# A nanobody against an archaeal LysR family regulator

The target is a LysR family transcriptional regulator from Archaea.

Target sequence: MKLKPKFKLWLEMDGKPIIGEGKADLLMEIYETGSLSAAARNLNISYRHAHEMVSELNERCGMEIIATEVGGASGGGTRLTKKGRKLVESYLAMKDGLENWLESQTI

Starting nanobody, numbered sequentially along the chain: EVKLVESGGGLVQPGGSLRLSCAASGSISGFPLMGWYRQTPGKQRDLVADITRLRLTEYGDSVKGRFTISRDNTKNTVYLQMNSLKPEDTAVYYCYGEDESGNDYWGQGTQVTVSS

All structures and binding outcomes here are computational predictions, and none has been measured.

## CDR2 and the target's helical face

We begin with Leu56 to Arg in the binder's CDR2. The leucine rests against the target's Met28, Tyr31 and Arg85, with a backbone hydrogen bond to Arg85. Predicted affinity falls relative to the starting design, our running best. No reliable pose emerges, probably because a positive charge suits neither the nonpolar patch nor the neighbouring arginine.

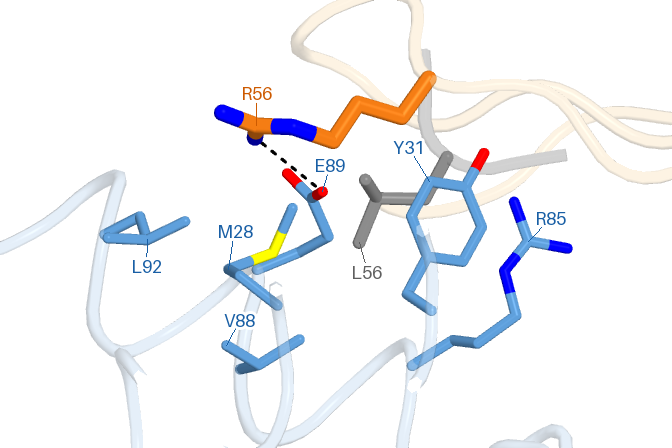
Leu56 to Arg near target Met28, Tyr31 and Arg85, with the old side chain gray, the new one orange and target residues blue. In every panel, a dashed line is a polar contact in that particular model; only those that persist from model to model count as bonds in the text.

The next variant pairs Leu56 to Ile, at that same patch, with Thr52 to Lys, replacing a hydrogen-bond partner of target Glu89. Once these are made, the modelled interaction is undermined and the pose becomes uncertain. Lysine may be too long despite its complementary charge, or isoleucine may branch in the wrong place.

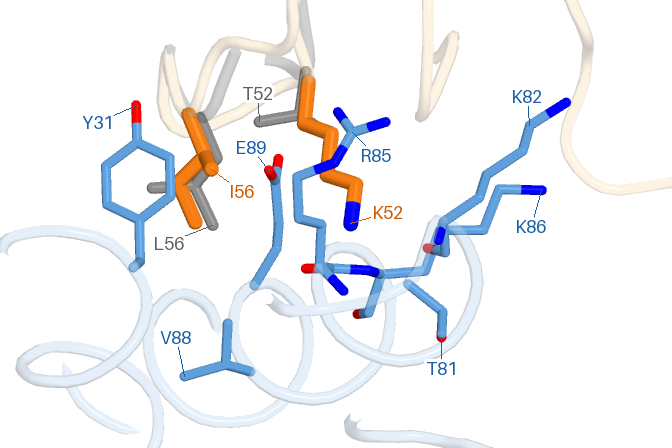
Leu56 to Ile and Thr52 to Lys, laid onto the earlier design's pose, near target Tyr31, Arg85 and Glu89.

Thr52 to Ser shrinks the partner of target Glu89, while Glu58 to Trp replaces a residue salt-bridged to target Arg79. With both, the binder is predicted to grip worse, and its placement is unclear. Serine keeps a hydroxyl, so I suspect the bulky, uncharged tryptophan, though the pair cannot be separated.

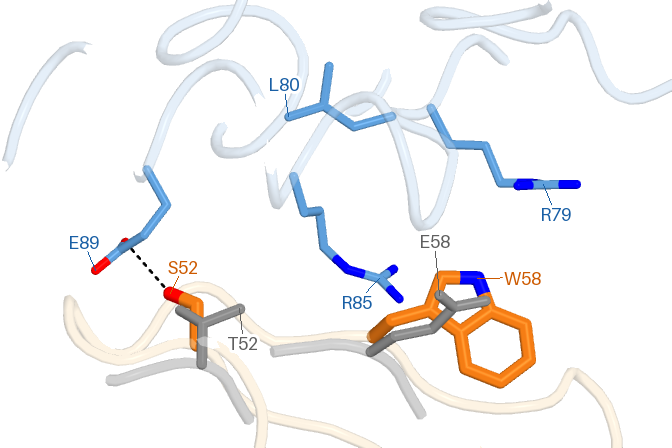
Glu58 to Trp and Thr52 to Ser near target Arg79, Arg85 and Glu89.

Binder Leu54 lies against the target's Glu89 and Leu92, and its backbone hydrogen-bonds to Glu89. When Leu54 to Ser is applied, predicted contact weakens and no dependable pose is found. Serine could offer the same backbone bond, so the missing nonpolar bulk is the likely cause.

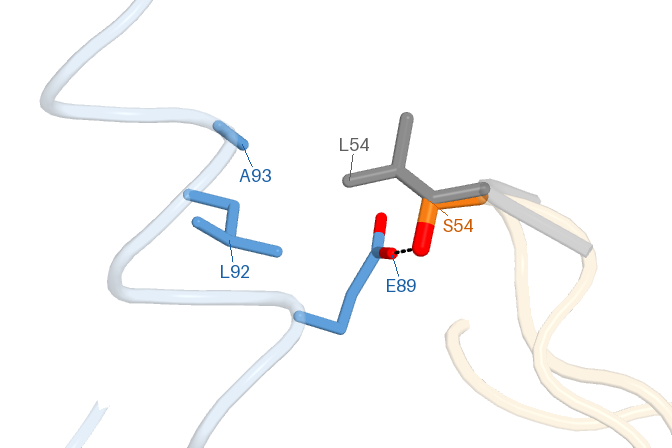
Leu54 to Ser near target Glu89, Leu92 and Ala93.

Glu58 to Asp shortens the acid paired with target Arg79, and Tyr96 to Gly removes a CDR3 ring that grazes target Lys82. Computed binding is about level with the running best, which stays. Asp58 only brushes the target's Arg79 and Arg85, Gly96 makes no lasting contact, and binder Glu98 loses its salt bridge to Lys82. Those two bridges seem dispensable here.

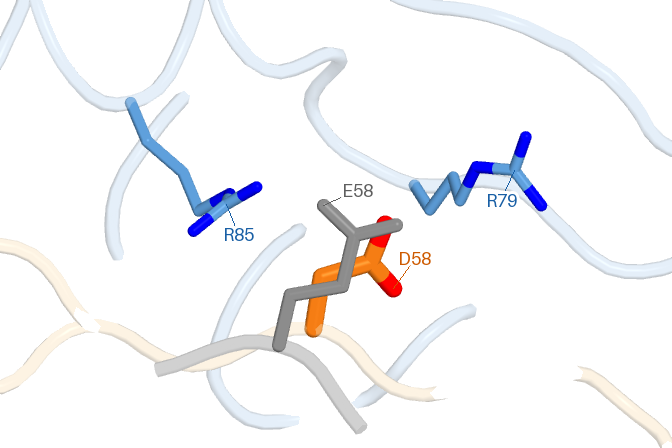
Glu58 to Asp near target Arg79 and Arg85.

Leu54 to Phe puts a ring where the leucine meets target Glu89 and Leu92. Predicted affinity is reduced, with no convincing pose. Since both serine and phenylalanine lose, the site seems to ask for leucine's size and shape as well as its nonpolar character.

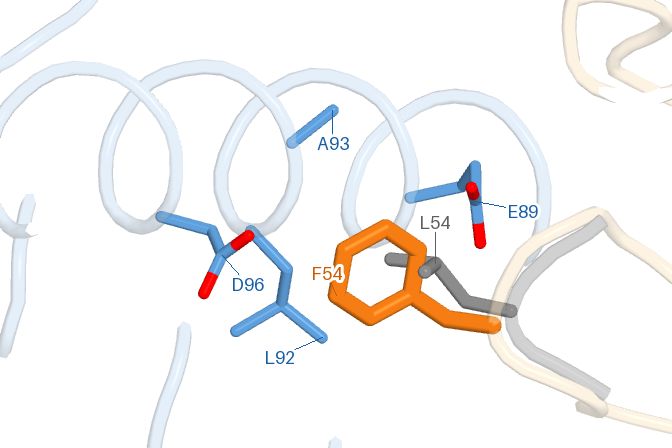
Leu54 to Phe near target Glu89, Leu92, Ala93 and Asp96.

## CDR1, CDR3 and the target's lysines

Thr57 to Ser alters a CDR2 residue that hydrogen-bonds to target Tyr31 through backbone and side chain. It comes with Glu98 to Gln, neutralizing the CDR3 partner of target Lys82 and Lys86. The modelled interaction suffers, and the binder finds no settled position. Either the lost methyl group or the lost charge could be responsible.

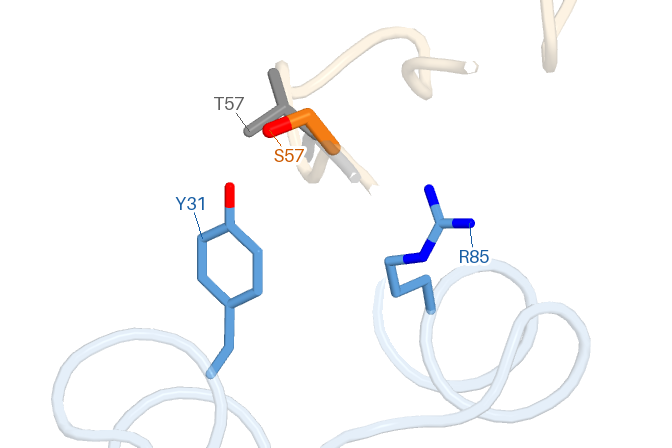
Thr57 to Ser near target Tyr31 and Arg85.

Ile28 to Leu in CDR1 and Gly102 to Asp in CDR3 change two residues with no regular target contact. With them, the binder is predicted to grip better, and this becomes the running best. Leu28 stays off the target, while Asp102 forms salt bridges with its Lys83 and Lys86. An acid beside two lysines is the natural explanation, although neither mutation is tested alone.

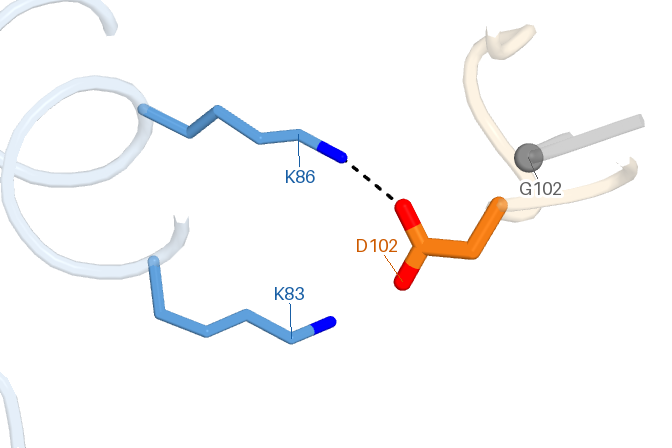
Gly102 to Asp near target Lys83 and Lys86.

Glu100 in CDR3 has no consistent partner on the target. When Glu100 to Gln is applied, predicted contact persists about unchanged, and the mutation is not kept. Glutamine finds no partner either, suggesting that charge matters little this far from the lysines.

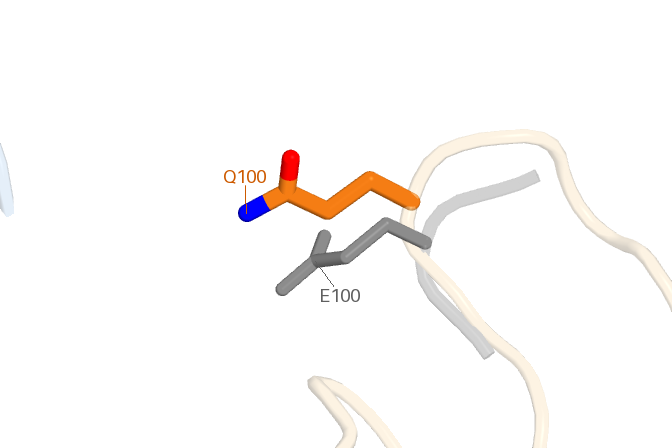
Glu100 to Gln, with no target residue close enough to be drawn.

Leu33 to Asn changes the CDR1 side chain that leans on target Lys82. The computed result is a large loss against the running best, with no trustworthy pose. Lysine has a long hydrocarbon stem beneath its charge, and a short polar amide probably covers it poorly.

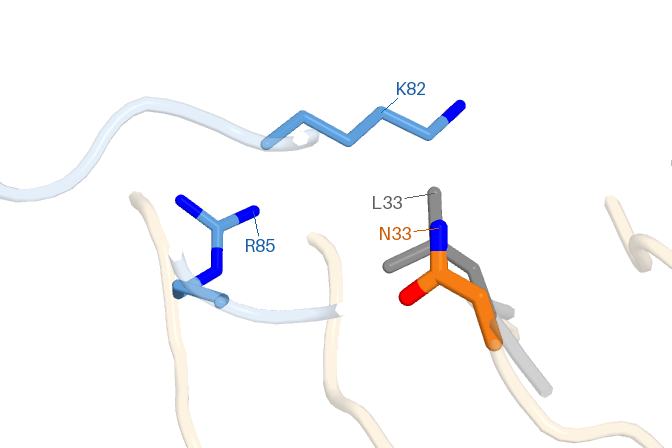
Leu33 to Asn near target Lys82 and Arg85.

Leu33 to Ile revisits that contact, together with Glu98 to Asn, replacing an acid that lies against target Lys82 and salt-bridges to it and Lys86. Predicted affinity improves, and both mutations enter the running best. Ile33 touches both lysines, and Asn98 hydrogen-bonds to Lys86. Binder Tyr37, in the framework, and Tyr96 now hydrogen-bond to Lys82, with Tyr96 also nestling against it. Perhaps the shorter residue at 98 makes room for the tyrosines, but the gain belongs to the pair.

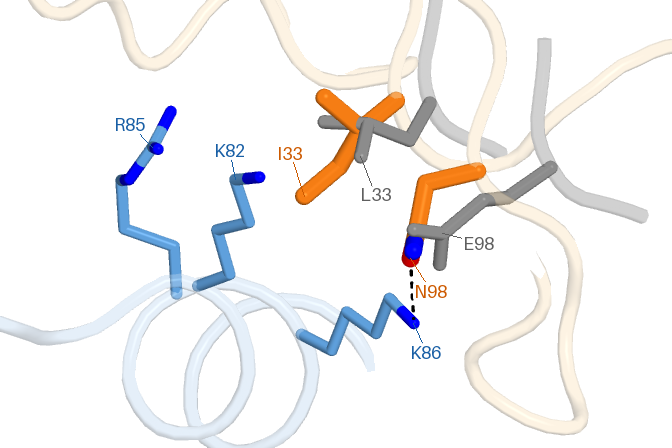
Leu33 to Ile and Glu98 to Asn near target Lys82, Arg85 and Lys86.

Ile33 to Asp places an acid where the isoleucine contacts target Lys82 and Lys86. The modelled interaction is severely undermined, leaving no credible pose. As with asparagine, the inference is that this position needs nonpolar contact with the lysine stems, for which opposite charge is no substitute.

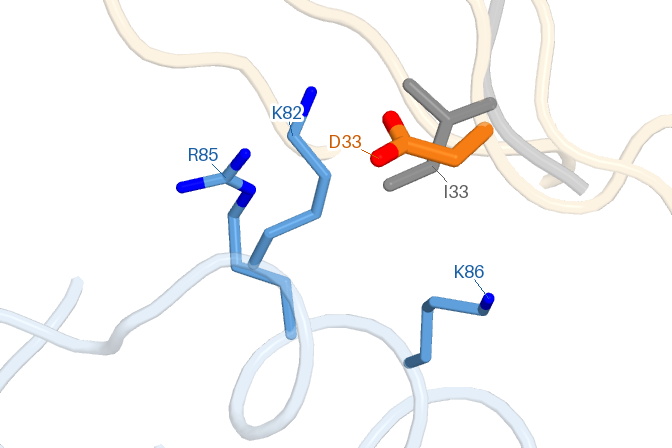
Ile33 to Asp near target Lys82, Arg85 and Lys86.

## Around target Arg85 and Lys86

Ile51 in CDR2 only skims target Arg85. With Ile51 to Thr, the binder is predicted to grip better, giving a new running best. Threonine is just as marginal a contact, but binder Glu58 now lies against Arg85, and Thr57 loses its side-chain hydrogen bond to target Tyr31. The loop may have settled differently, though the contacts do not clearly explain the gain.

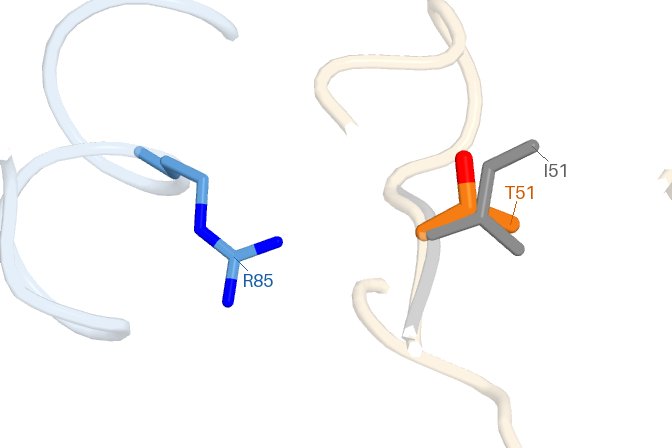
Ile51 to Thr near target Arg85.

Arg55 to Gly strips a CDR2 residue that brushes target Tyr31 and Glu89, and Glu100 to Gln changes one now grazing target Lys86. Predicted contact holds about steady, so the running best stays. Gly55 keeps the same faint contacts, and Gln100 skims the target's Lys86 and Ser90. Both side chains appear peripheral.

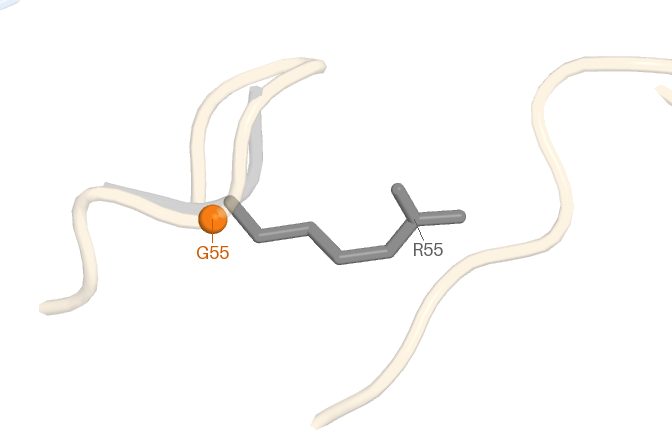
Arg55 to Gly, with no target residue close enough to be drawn.

Met34 to Ala trims a CDR1 residue that makes no sustained target contact. The computed result is a loss relative to the running best. Alanine also stays off the target, but binder Asp102 no longer rests against target Lys83. This methionine usually points into the nanobody core, so it may support the binding loops from behind.

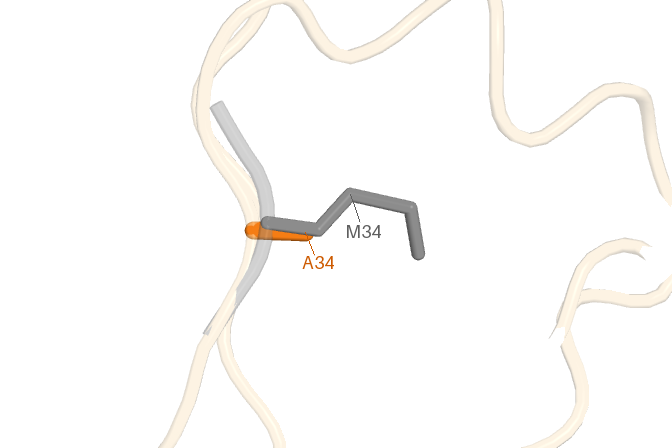
Met34 to Ala, with no target residue close enough to be drawn.

Asp50 to Ile removes the CDR2 salt bridge to target Arg85. Alongside it, Asp102 to Tyr replaces the acid that lies against target Lys83 and pairs with it and Lys86. Predicted affinity drops sharply, and the pose is unresolved. Losing two acids that face a basic surface is a plausible cause, though their shares are unknown.

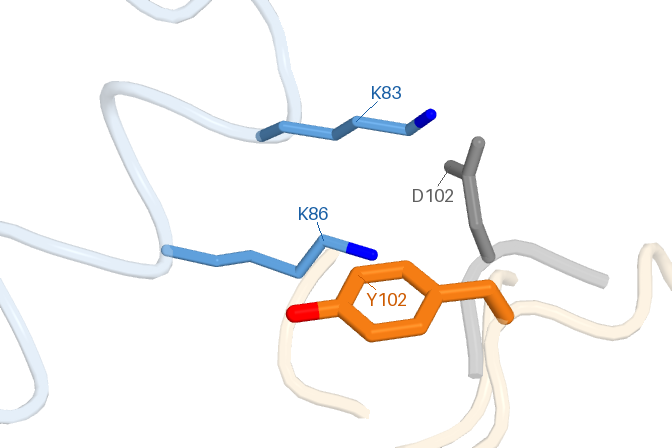
Asp102 to Tyr, laid onto the earlier design's pose, near target Lys83 and Lys86.

Asp99 to Thr changes a CDR3 residue whose backbone hydrogen-bonds to target Lys86, and Glu100 to Gln again alters its lightly touching neighbour. The modelled interaction is preserved as in the running best, and neither is adopted. Thr99 keeps the backbone bond, which presumably needs no acidic side chain, while Gln100 grazes the target's Lys86 and Ser90.

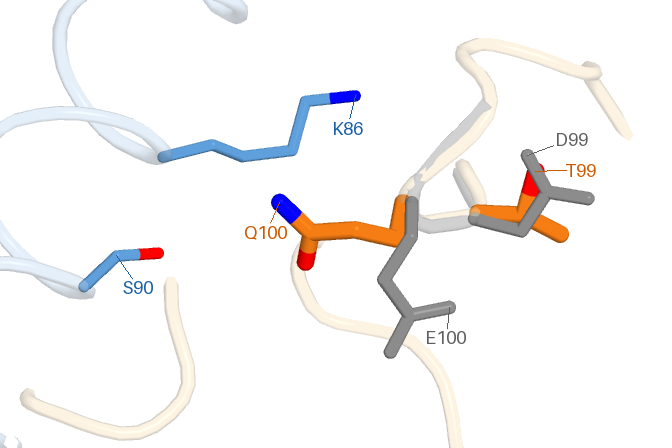
Asp99 to Thr and Glu100 to Gln near target Lys86 and Ser90.

Glu58 to Ser shortens the side chain lying against target Arg85, and Asp102 to Tyr again replaces the partner of target Lys83 and Lys86. This binder is predicted to grip far worse and has no well-defined pose. Both variants carrying Tyr102 lose heavily, which points to that position, but each also removes another acid.

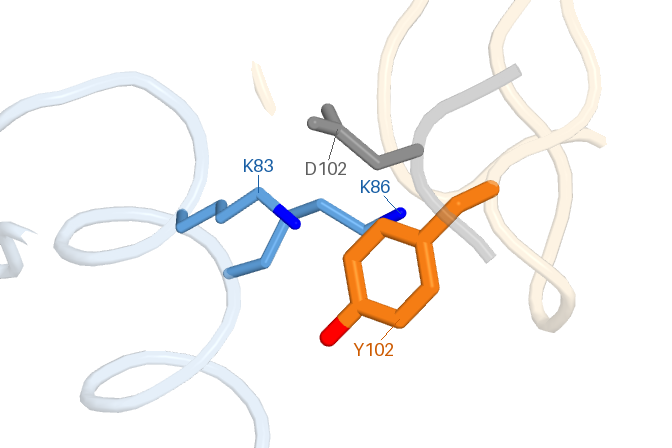
Asp102 to Tyr near target Lys83 and Lys86.

## The interface as a whole

The best design carries Ile28 to Leu, Leu33 to Ile, Ile51 to Thr, Glu98 to Asn and Gly102 to Asp. It is predicted to bind far better than the starting nanobody, with moderate confidence in the modelled interface.

Its sequence: EVKLVESGGGLVQPGGSLRLSCAASGSLSGFPIMGWYRQTPGKQRDLVADTTRLRLTEYGDSVKGRFTISRDNTKNTVYLQMNSLKPEDTAVYYCYGNDESDNDYWGQGTQVTVSS

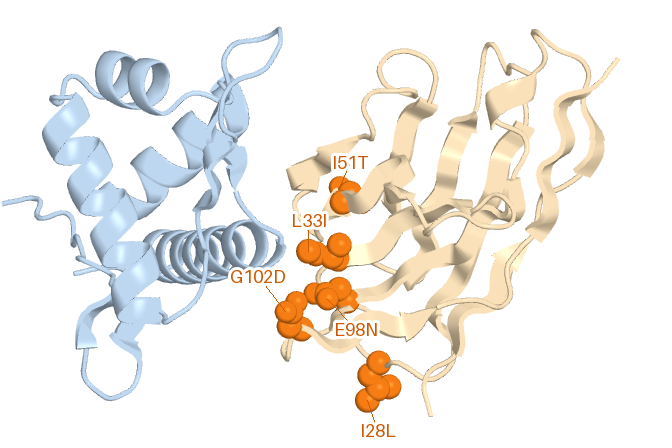
The whole final complex, with the target pale blue, the binder pale orange and side chains that differ from the start as orange spheres.

The predictions favor a binder that meets the target's basic helical face with both nonpolar packing and well-placed acids. In CDR2, that means leucine at 56 against target Met28, Tyr31 and Arg85, and leucine at 54 beside Glu89. Binder Thr52 and the backbone of 53 and 54 hydrogen-bond to Glu89, while Asp50 pairs with Arg85. Threonine is preferred to isoleucine at 51.

Around the target's lysines, the models favor an aliphatic residue at binder position 33 and an acid at 102 reaching Lys83 and Lys86. Binder Tyr37 and Tyr96 hydrogen-bond to Lys82, and neutral Asn98, introduced with Ile33, does the same for Lys86. Binder positions 55, 99 and 100 tolerate the changes tried.

The predictions argue against small polar or acidic residues at 33, serine or phenylalanine at 54, arginine at 56 and trimming Met34. From paired mutations only, they also discourage replacing Asp102 with tyrosine.